# Mutations at the interface of a nanobody and a STAS/SEC14 domain protein

The target is a STAS/SEC14 domain-containing protein from Anaerolineae.

Target sequence: MSTVVTILKNDAATLMYHPDTKIVHHVFHKGAHGKQFHEVLDAGLEVLQEFQATKWLSDDRLAGTLLQEDRDWIFNDWFPRVVAEGWKYWAWVLPRQVDSIKNAQETAHMWRPYGLKVMYFSYPEPALLWLAKQD

Starting nanobody, numbered sequentially along the chain: EVQLAESGGGLVEPGGSLRLSCAASGRITSRSLLGWGRQAPGKQRELVATIIGESIKNYVDSVKGRFTISRDNAKNTVYLQMNSLKPEDTAVYYCNALYLPNKYKTEWSWGQGTQVTVSS

Modelled complex:
């Protein structure tokens, strides 16, 4: 039995869904912006909405620095939409670049009012375990 | 509960085409994840193509560019157009759906299958 479903692949990213634990899971393989970036996150929202999932794993280890317009879109448009659909638990596998670490730290207060329970990881395996234990 | 009924299988020559159809009913909506899997003799069942909503599609690498998944929401039907068929595409093809029976996990439902045979 397959325990993960690939939902979408483009040049920069793979979006997956874990049916047994209801985890939406993206992996960036390189930096992405604009349409490729938006389509991965919007497809994840559609999956989260369809299956009433509450858990999202962001594997951003190989993600590049976000363009300002993509940051604005995430915090002003995407975050509110996904939280409205029931997002509760965010496992964030952090980017390895210094600039990405700073962006992660800067965004911590930006999503705290949405009530997300966030945990930071260096690798996806402990992130999956942590998410599987959440209700 | 989800019910899935496949049709359109058959015998075809290499390079030929077939179109599979699957009528879906039960706990299925226009946004549901539908797909096709296949099982060749002696092998494990594999997903071939999936569609969620109308436009989010994914294919296994071996069929990219040759197979196209689509859906007709008015008929609640999913299709698999198979072009440039090869002998290695020979398998039983199953329609599938991923649905939510309870809040704890999602589950696969599979149809009865339709035989596709590609031989010279």
């Amino acid at each position: 039995m397959s325990t993960v479903v690939t939902i979408l692949k483009n040049d920069a990213a793979t979006l997956m869904y874990h049916p047994d634990t209801k985890i939406v899971h993206h992996v960036f393989h390189k930096g992405a912006h604009g349409k490729q970036f938006h389509e991965v996150l919007d497809a994840g929202l559609e999956v989260l909405q369809e299956f009433q999932a509450t858990k999202w794993l962001s594997d951003d280890r190989l993600a590049g620095t976000l363009l300002q317009e993509d940051r604005d879109w995430i915090f002003n448009d995407w975050f509110p939409r996904v939280v409205a659909e029931g997002w509760k638990y965010w496992a964030w596998v952090l980017p390895r670049q210094v600039d990405s670490i700073k962006n992660a730290q800067e965004t911590a207060h930006m999503w705290r009012p949405y009530g997300l329970k966030v945990m930071y990881f260096s690798y996806p395996e402990p992130a999956l375990l942590w998410l599987a234990k959440q209700d | 509960e989800v019910q899935l009924a496949e049709s359109g299988g058959g015998l075809v020559e290499p390079g030929g085409s077939l179109r599979l159809s699957c009528a879906a009913s039960g706990r299925i909506t226009s946004r549901s994840l539908l797909g096709w899997g296949r099982q060749a003799p002696g092998k494990q069942r594999e997903l071939v193509a999936t569609i969620i909503g109308e436009s989010i599609k994914n294919y296994v690498d071996s069929v990219k560019g040759r197979f196209t998944i689509s859906r007709d929401n008015a008929k609640n039907t999913v299709y698999l157009q198979m072009n440039s068929l090869k002998p290695e595409d020979t398998a039983v093809y199953y329609c599938n759906a991923l649905y939510l029976p309870n809040k704890y996990k999602t589950e696969w439902s599979w149809g009865q299958g339709t035989q596709v045979t590609v031989s010279s």

All structures and binding outcomes here are predictions drawn from a modelled interface, not measurements.

## CDR3 and the surface around target Y17, P19 and F51

The first mutant, G53→P + T106→I, is a far poorer predicted binder than the starting design. Binder T106, in CDR3, rests against target Y17, P19 and F51 and hydrogen-bonds to Y17 and the P19 backbone. Isoleucine keeps threonine's branched shape but lacks its hydroxyl. In CDR2, G53 only grazes target E46, though proline would restrict the backbone there. The mutant cannot be placed reliably on the target, and either mutation could be responsible.

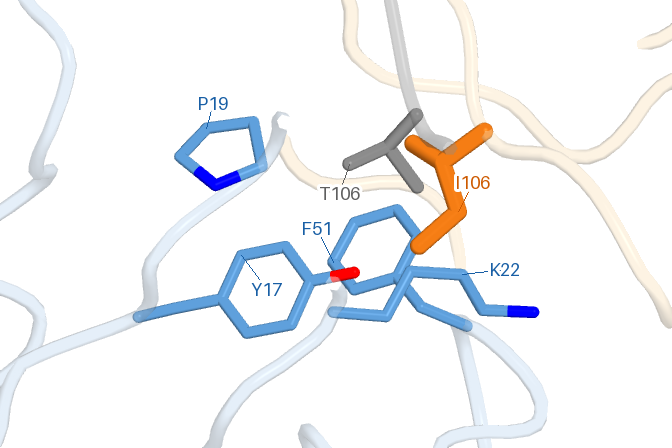
T106→I overlaid on the earlier pose, with the old side chain gray, the new one orange, and target Y17, P19, K22 and F51 blue. Each close-up shows one of several predicted models, with close polar atoms joined by dashes; the discussion ignores those that don't recur across predictions.

Predicted affinity falls sharply with G53→I + L98→R. Binder L98 shares the surface of target Y17, P19 and F51 with T106, and arginine would bring a charge among these largely nonpolar rings. Alternatively, CDR2 may need the flexibility of glycine at position 53. With no dependable model of this complex, both explanations remain inferences.

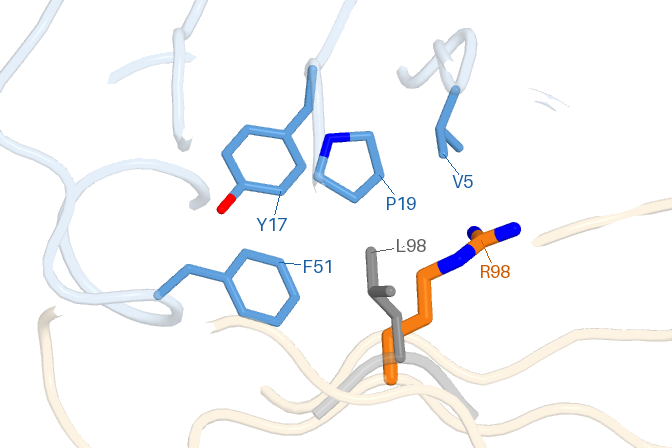
L98→R overlaid on the earlier pose, beside target V5, Y17, P19 and F51.

I56→Y + T106→H is predicted to diminish binding. Binder I56, in CDR2, bridges I7 and L8 on a target strand and A43 and E46 on a target helix. Both mutations replace a compact, branched side chain with a flat ring, which may fit these sites less well, although the mutant's own contacts are uncertain.

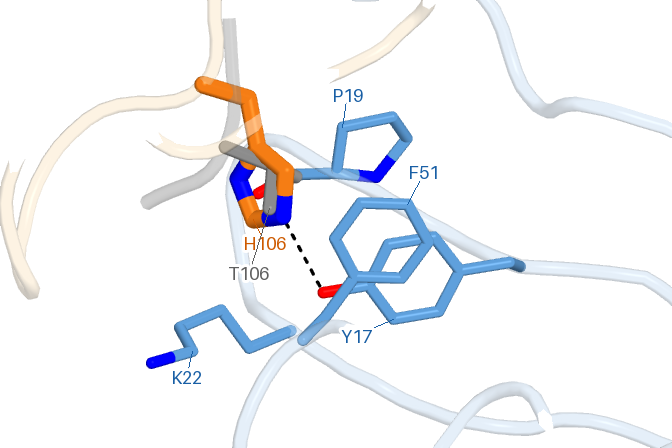
T106→H with target Y17, P19, K22 and F51.

## CDR1 and CDR2 along the target helix

With R31→W + L33→I, both in CDR1, the modelled interface deteriorates severely. Binder R31 hydrogen-bonds to target Q49, while L33 lies at the fringe of target I7, E50 and F51. Tryptophan lacks arginine's flexible polar reach, and isoleucine moves leucine's branch closer to the backbone. Either could disturb the loop, but no trustworthy binding arrangement emerges to show how.

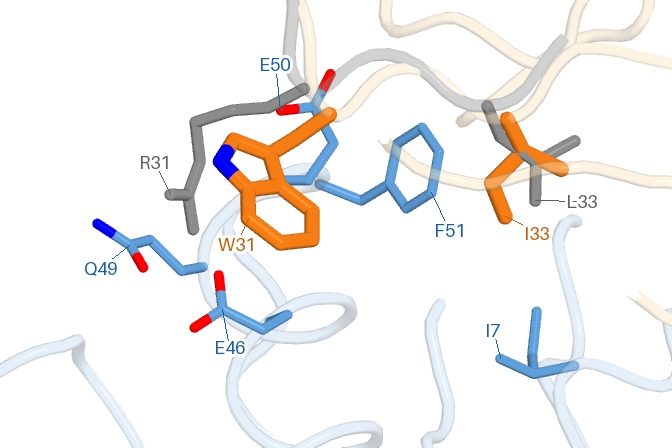
R31→W + L33→I with target I7, E46, Q49, E50 and F51.

I52→L + K103→Y is predicted to boost binding, and this mutant replaces the start as the best design so far. In CDR2, I52 lies against target V47 and E50, whereas L52 meets E46 and V47; binder L33 also settles against target I7. Position 103, in CDR3, keeps its backbone hydrogen bond to target K22. The shifted contacts suggest that leucine fits the helix better, but its contribution cannot be separated from the tyrosine's.

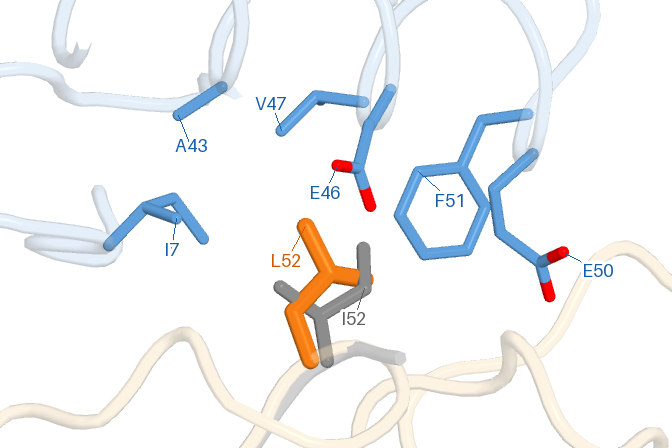
I52→L with target I7, A43, E46, V47, E50 and F51.

Added to this new background, S32→G + Y99→F is predicted to destabilize the complex greatly. Binder S32, by now only brushing target E50, gives way to a glycine whose backbone hydrogen-bonds to it. CDR3 position 99 stays marginal to target F51, and binder L33 gains contact with target V5. However, binder T106 loses its hydrogen bond and packing with target Y17, along with its backbone-to-backbone bond to P19. These indirect losses plausibly outweigh the gains.

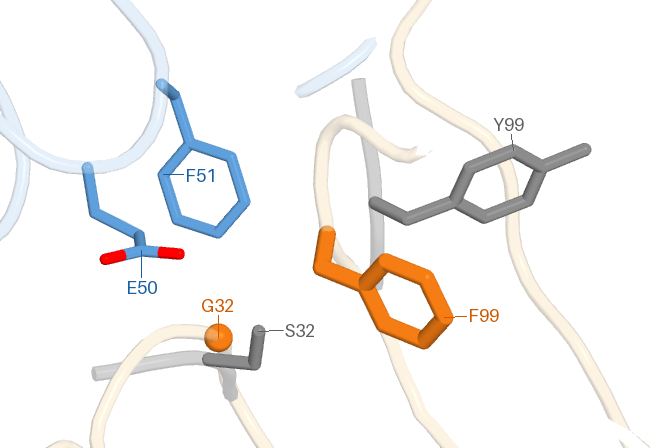
S32→G + Y99→F with target E50 and F51.

## The target strands and the facing CDR3 loop

L33→R + T106→N gives a much poorer predicted binder, with no well-defined position on the target. Arginine puts a charge where binder L33 makes hydrophobic contact with target I7. Asparagine can form hydrogen bonds, but it lacks threonine's methyl group and holds its polar atoms farther out, so it may not reproduce the fit against target Y17 and P19.

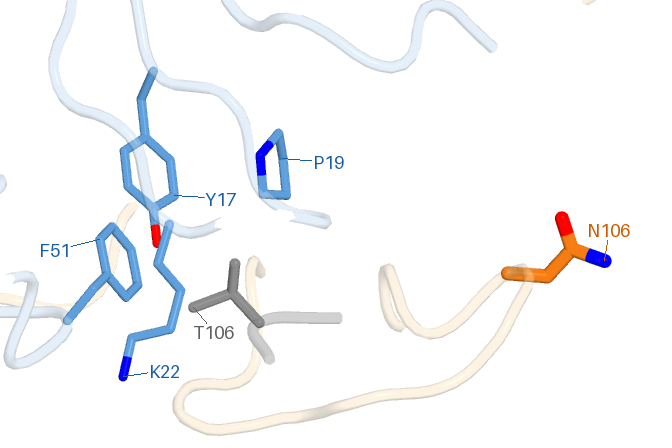
T106→N overlaid on the earlier pose, beside target Y17, P19, K22 and F51.

For K57→S + W108→P, predicted affinity falls steeply. Binder K57, in CDR2, only skims target I7 and L8, whereas W108, in CDR3, leans on target V5. Proline removes both the broad indole ring and a backbone hydrogen-bond donor. That makes it the likelier cause, though the mutations are not tested apart and the mutant's placement is unreliable.

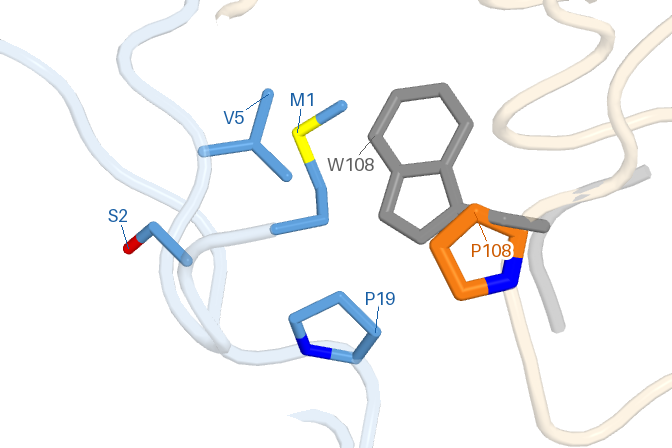
W108→P overlaid on the earlier pose, beside target M1, S2, V5 and P19.

L98→M + Y103→N leaves predicted binding essentially unchanged and is not carried forward. Binder M98 retains contact with target P19 and F51 but gives up Y17, while binder L33 gains contact with F51. Binder N103 still bonds to target K22 through its backbone, as lysine and tyrosine do. Position 98 thus seems to accept another flexible hydrophobic residue, although opposing effects of the two mutations could also cancel.

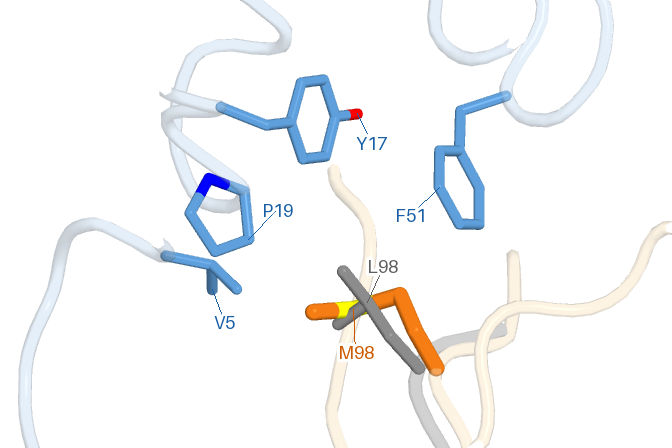
L98→M with target V5, Y17, P19 and F51.

The modelled interface deteriorates markedly under Y103→W + T106→K, and the mutant's contacts cannot be assigned. The bond from binder position 103 to target K22 survives quite different side chains, so suspicion falls more on position 106. There, a long, charged lysine replaces a small residue fitted against target Y17, P19 and F51. A penalty from the bulky tryptophan remains possible.

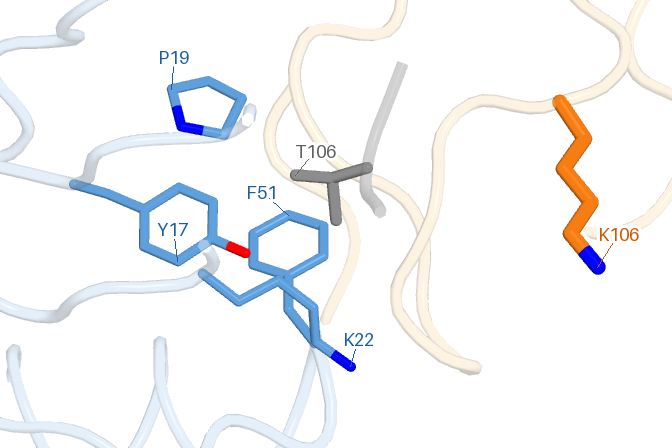
T106→K overlaid on the earlier pose, beside target Y17, P19, K22 and F51.

## CDR3 near target F51 and Q52

Predicted affinity rises with Y99→W + P101→Y, and both mutations join L52 and Y103 in the best design so far. Binder W99, like the tyrosine before it, only grazes target F51, and neither residue at position 101 makes a lasting contact with the target. Direct contacts therefore do not explain the gain. A change in the shape or internal packing of CDR3 is one possibility.

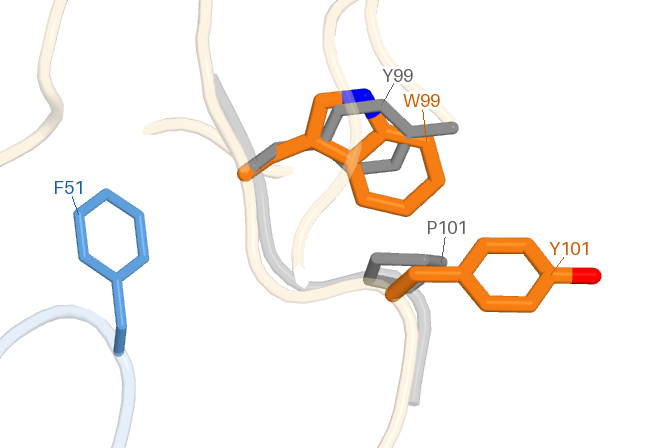
Y99→W + P101→Y with target F51.

L100→K + Y104→F is predicted to diminish binding greatly relative to that design. Binder L100 sits against target F51 and Q52, while Y104 lightly touches the target loop at D20 and T21 and the adjoining K22. Placing a charge beside F51 seems more disruptive than removing a peripheral hydroxyl, but the model offers no secure arrangement in which to check this.

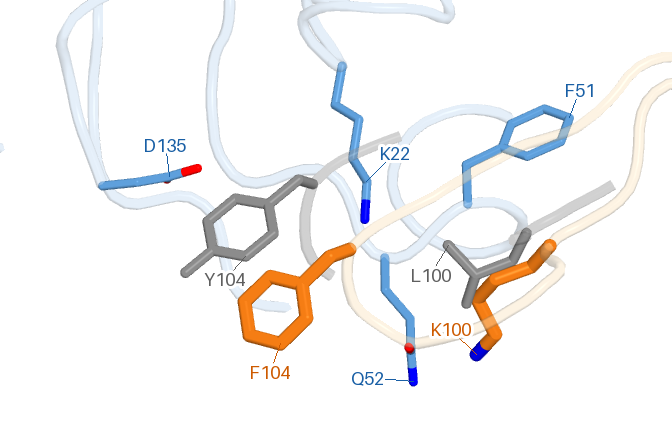
L100→K + Y104→F with target K22, F51, Q52 and D135.

## The CDR2 flank and the CDR3 contact patch

S32→P + N58→F is a poorer predicted binder than the best design so far. Binder position 32 loses its faint contact with target E50, and position 58, in CDR2, shifts from target T6 and I7 to T6 and K9. Elsewhere, binder R31 gains a salt bridge to target E50, binder L52 also reaches E50, and binder Y103 meets target Q52. Yet binder L98 and T106 both lose their hold on target Y17, including the hydrogen bond from T106. As with S32→G + Y99→F, new contacts apparently do not make up for losses at Y17.

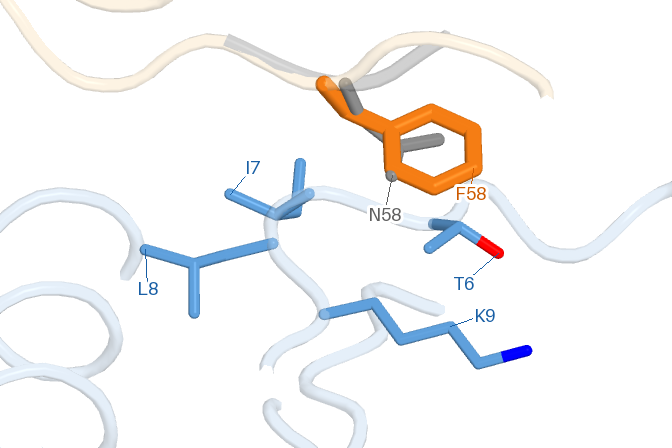
N58→F with target T6, I7, L8 and K9.

T50→D + T106→I is predicted to destabilize the complex severely, leaving its geometry unresolved. Binder T50, in CDR2, makes only glancing contact with target T6, and aspartate could be costly there if its charge is partly buried. Isoleucine again removes the hydroxyl that binder T106 offers to target Y17 and P19. Both mutants containing T106→I fare poorly, which implicates it without isolating it.

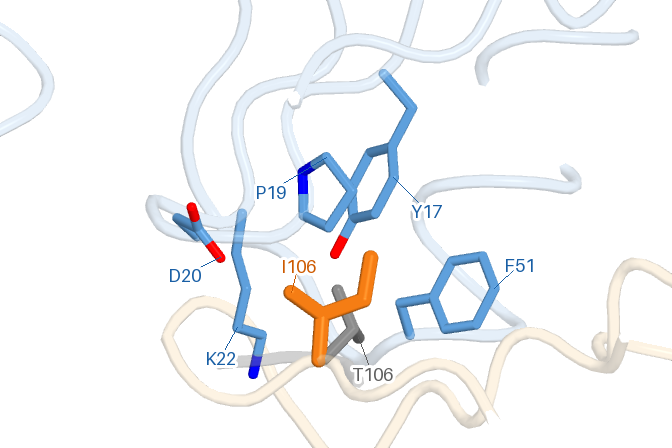
T106→I overlaid on the earlier pose, beside target Y17, P19, D20, K22 and F51.

With L52→I + L98→I, predicted affinity falls a long way, and no convincing bound arrangement is found. Binder L52 contacts target E46 and V47, and L98 contacts target Y17, P19 and F51. Both mutations preserve size and hydrophobicity, so shape probably matters. Since the starting design accommodates I52, branching next to the backbone at position 98 is the stronger suspect.

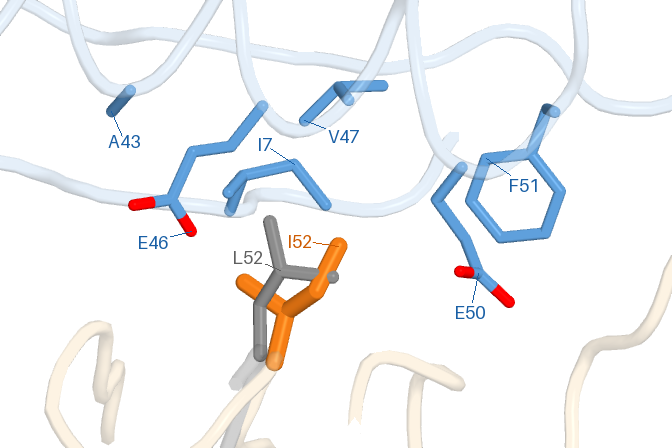
L52→I with target I7, A43, E46, V47, E50 and F51.

K57→I + Y104→P makes the modelled interface deteriorate sharply. Both original binder residues are peripheral, K57 beside target I7 and L8, and Y104 beside target D20, T21 and K22. These light contacts do not account for the loss, and the new ones are uncertain. Proline might distort the stretch of CDR3 between Y103 and T106, both of which bond to the target through their backbones.

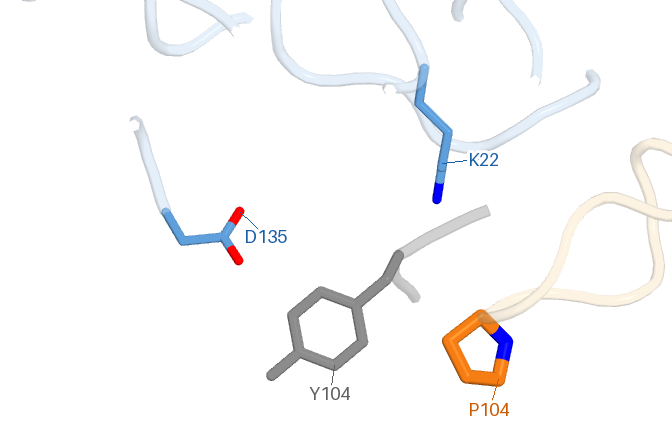
Y104→P overlaid on the earlier pose, beside target K22 and D135.

## The interface as a whole

The best design overall carries I52→L + Y99→W + P101→Y + K103→Y. It is a far better predicted binder than the start, and its interface is modelled with moderate confidence.

Final sequence: EVQLAESGGGLVEPGGSLRLSCAASGRITSRSLLGWGRQAPGKQRELVATILGESIKNYVDSVKGRFTISRDNAKNTVYLQMNSLKPEDTAVYYCNALWLYNYYKTEWSWGQGTQVTVSS

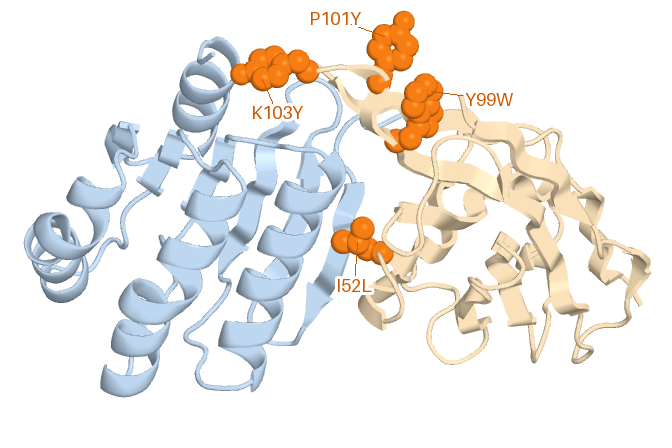
The whole final complex, with the target pale blue, the binder pale orange, and side chains that differ from the start as orange spheres.

The predictions favor a binder that holds CDR3 against target Y17, P19 and F51. That means threonine at position 106, for compact packing and hydrogen bonds, leucine or perhaps methionine at 98, and leucine at 100 against target F51 and Q52. Position 103 reaches target K22 through its backbone and appears more permissive. The aromatic pair W99 and Y101 is favored despite having little direct contact.

Along the target's helix and first strand, the preferred binder residues are mostly aliphatic: L33 on target I7, L52 on target E46 and V47, and I56 spanning strand and helix. Around them, binder R31 hydrogen-bonds to target Q49, N58 lies against target T6 and I7, W108 covers target V5, and framework residues R45 and W110 meet target M1.

Because every mutant carries two mutations, the cautions are inferences. The predictions disfavor replacing binder T106, G53 or S32, introducing charge at 33, 50, 98 or 100, and placing isoleucine at 98 or proline at 104 or 108. They also favor preserving the contacts with target Y17 over gaining new ones elsewhere.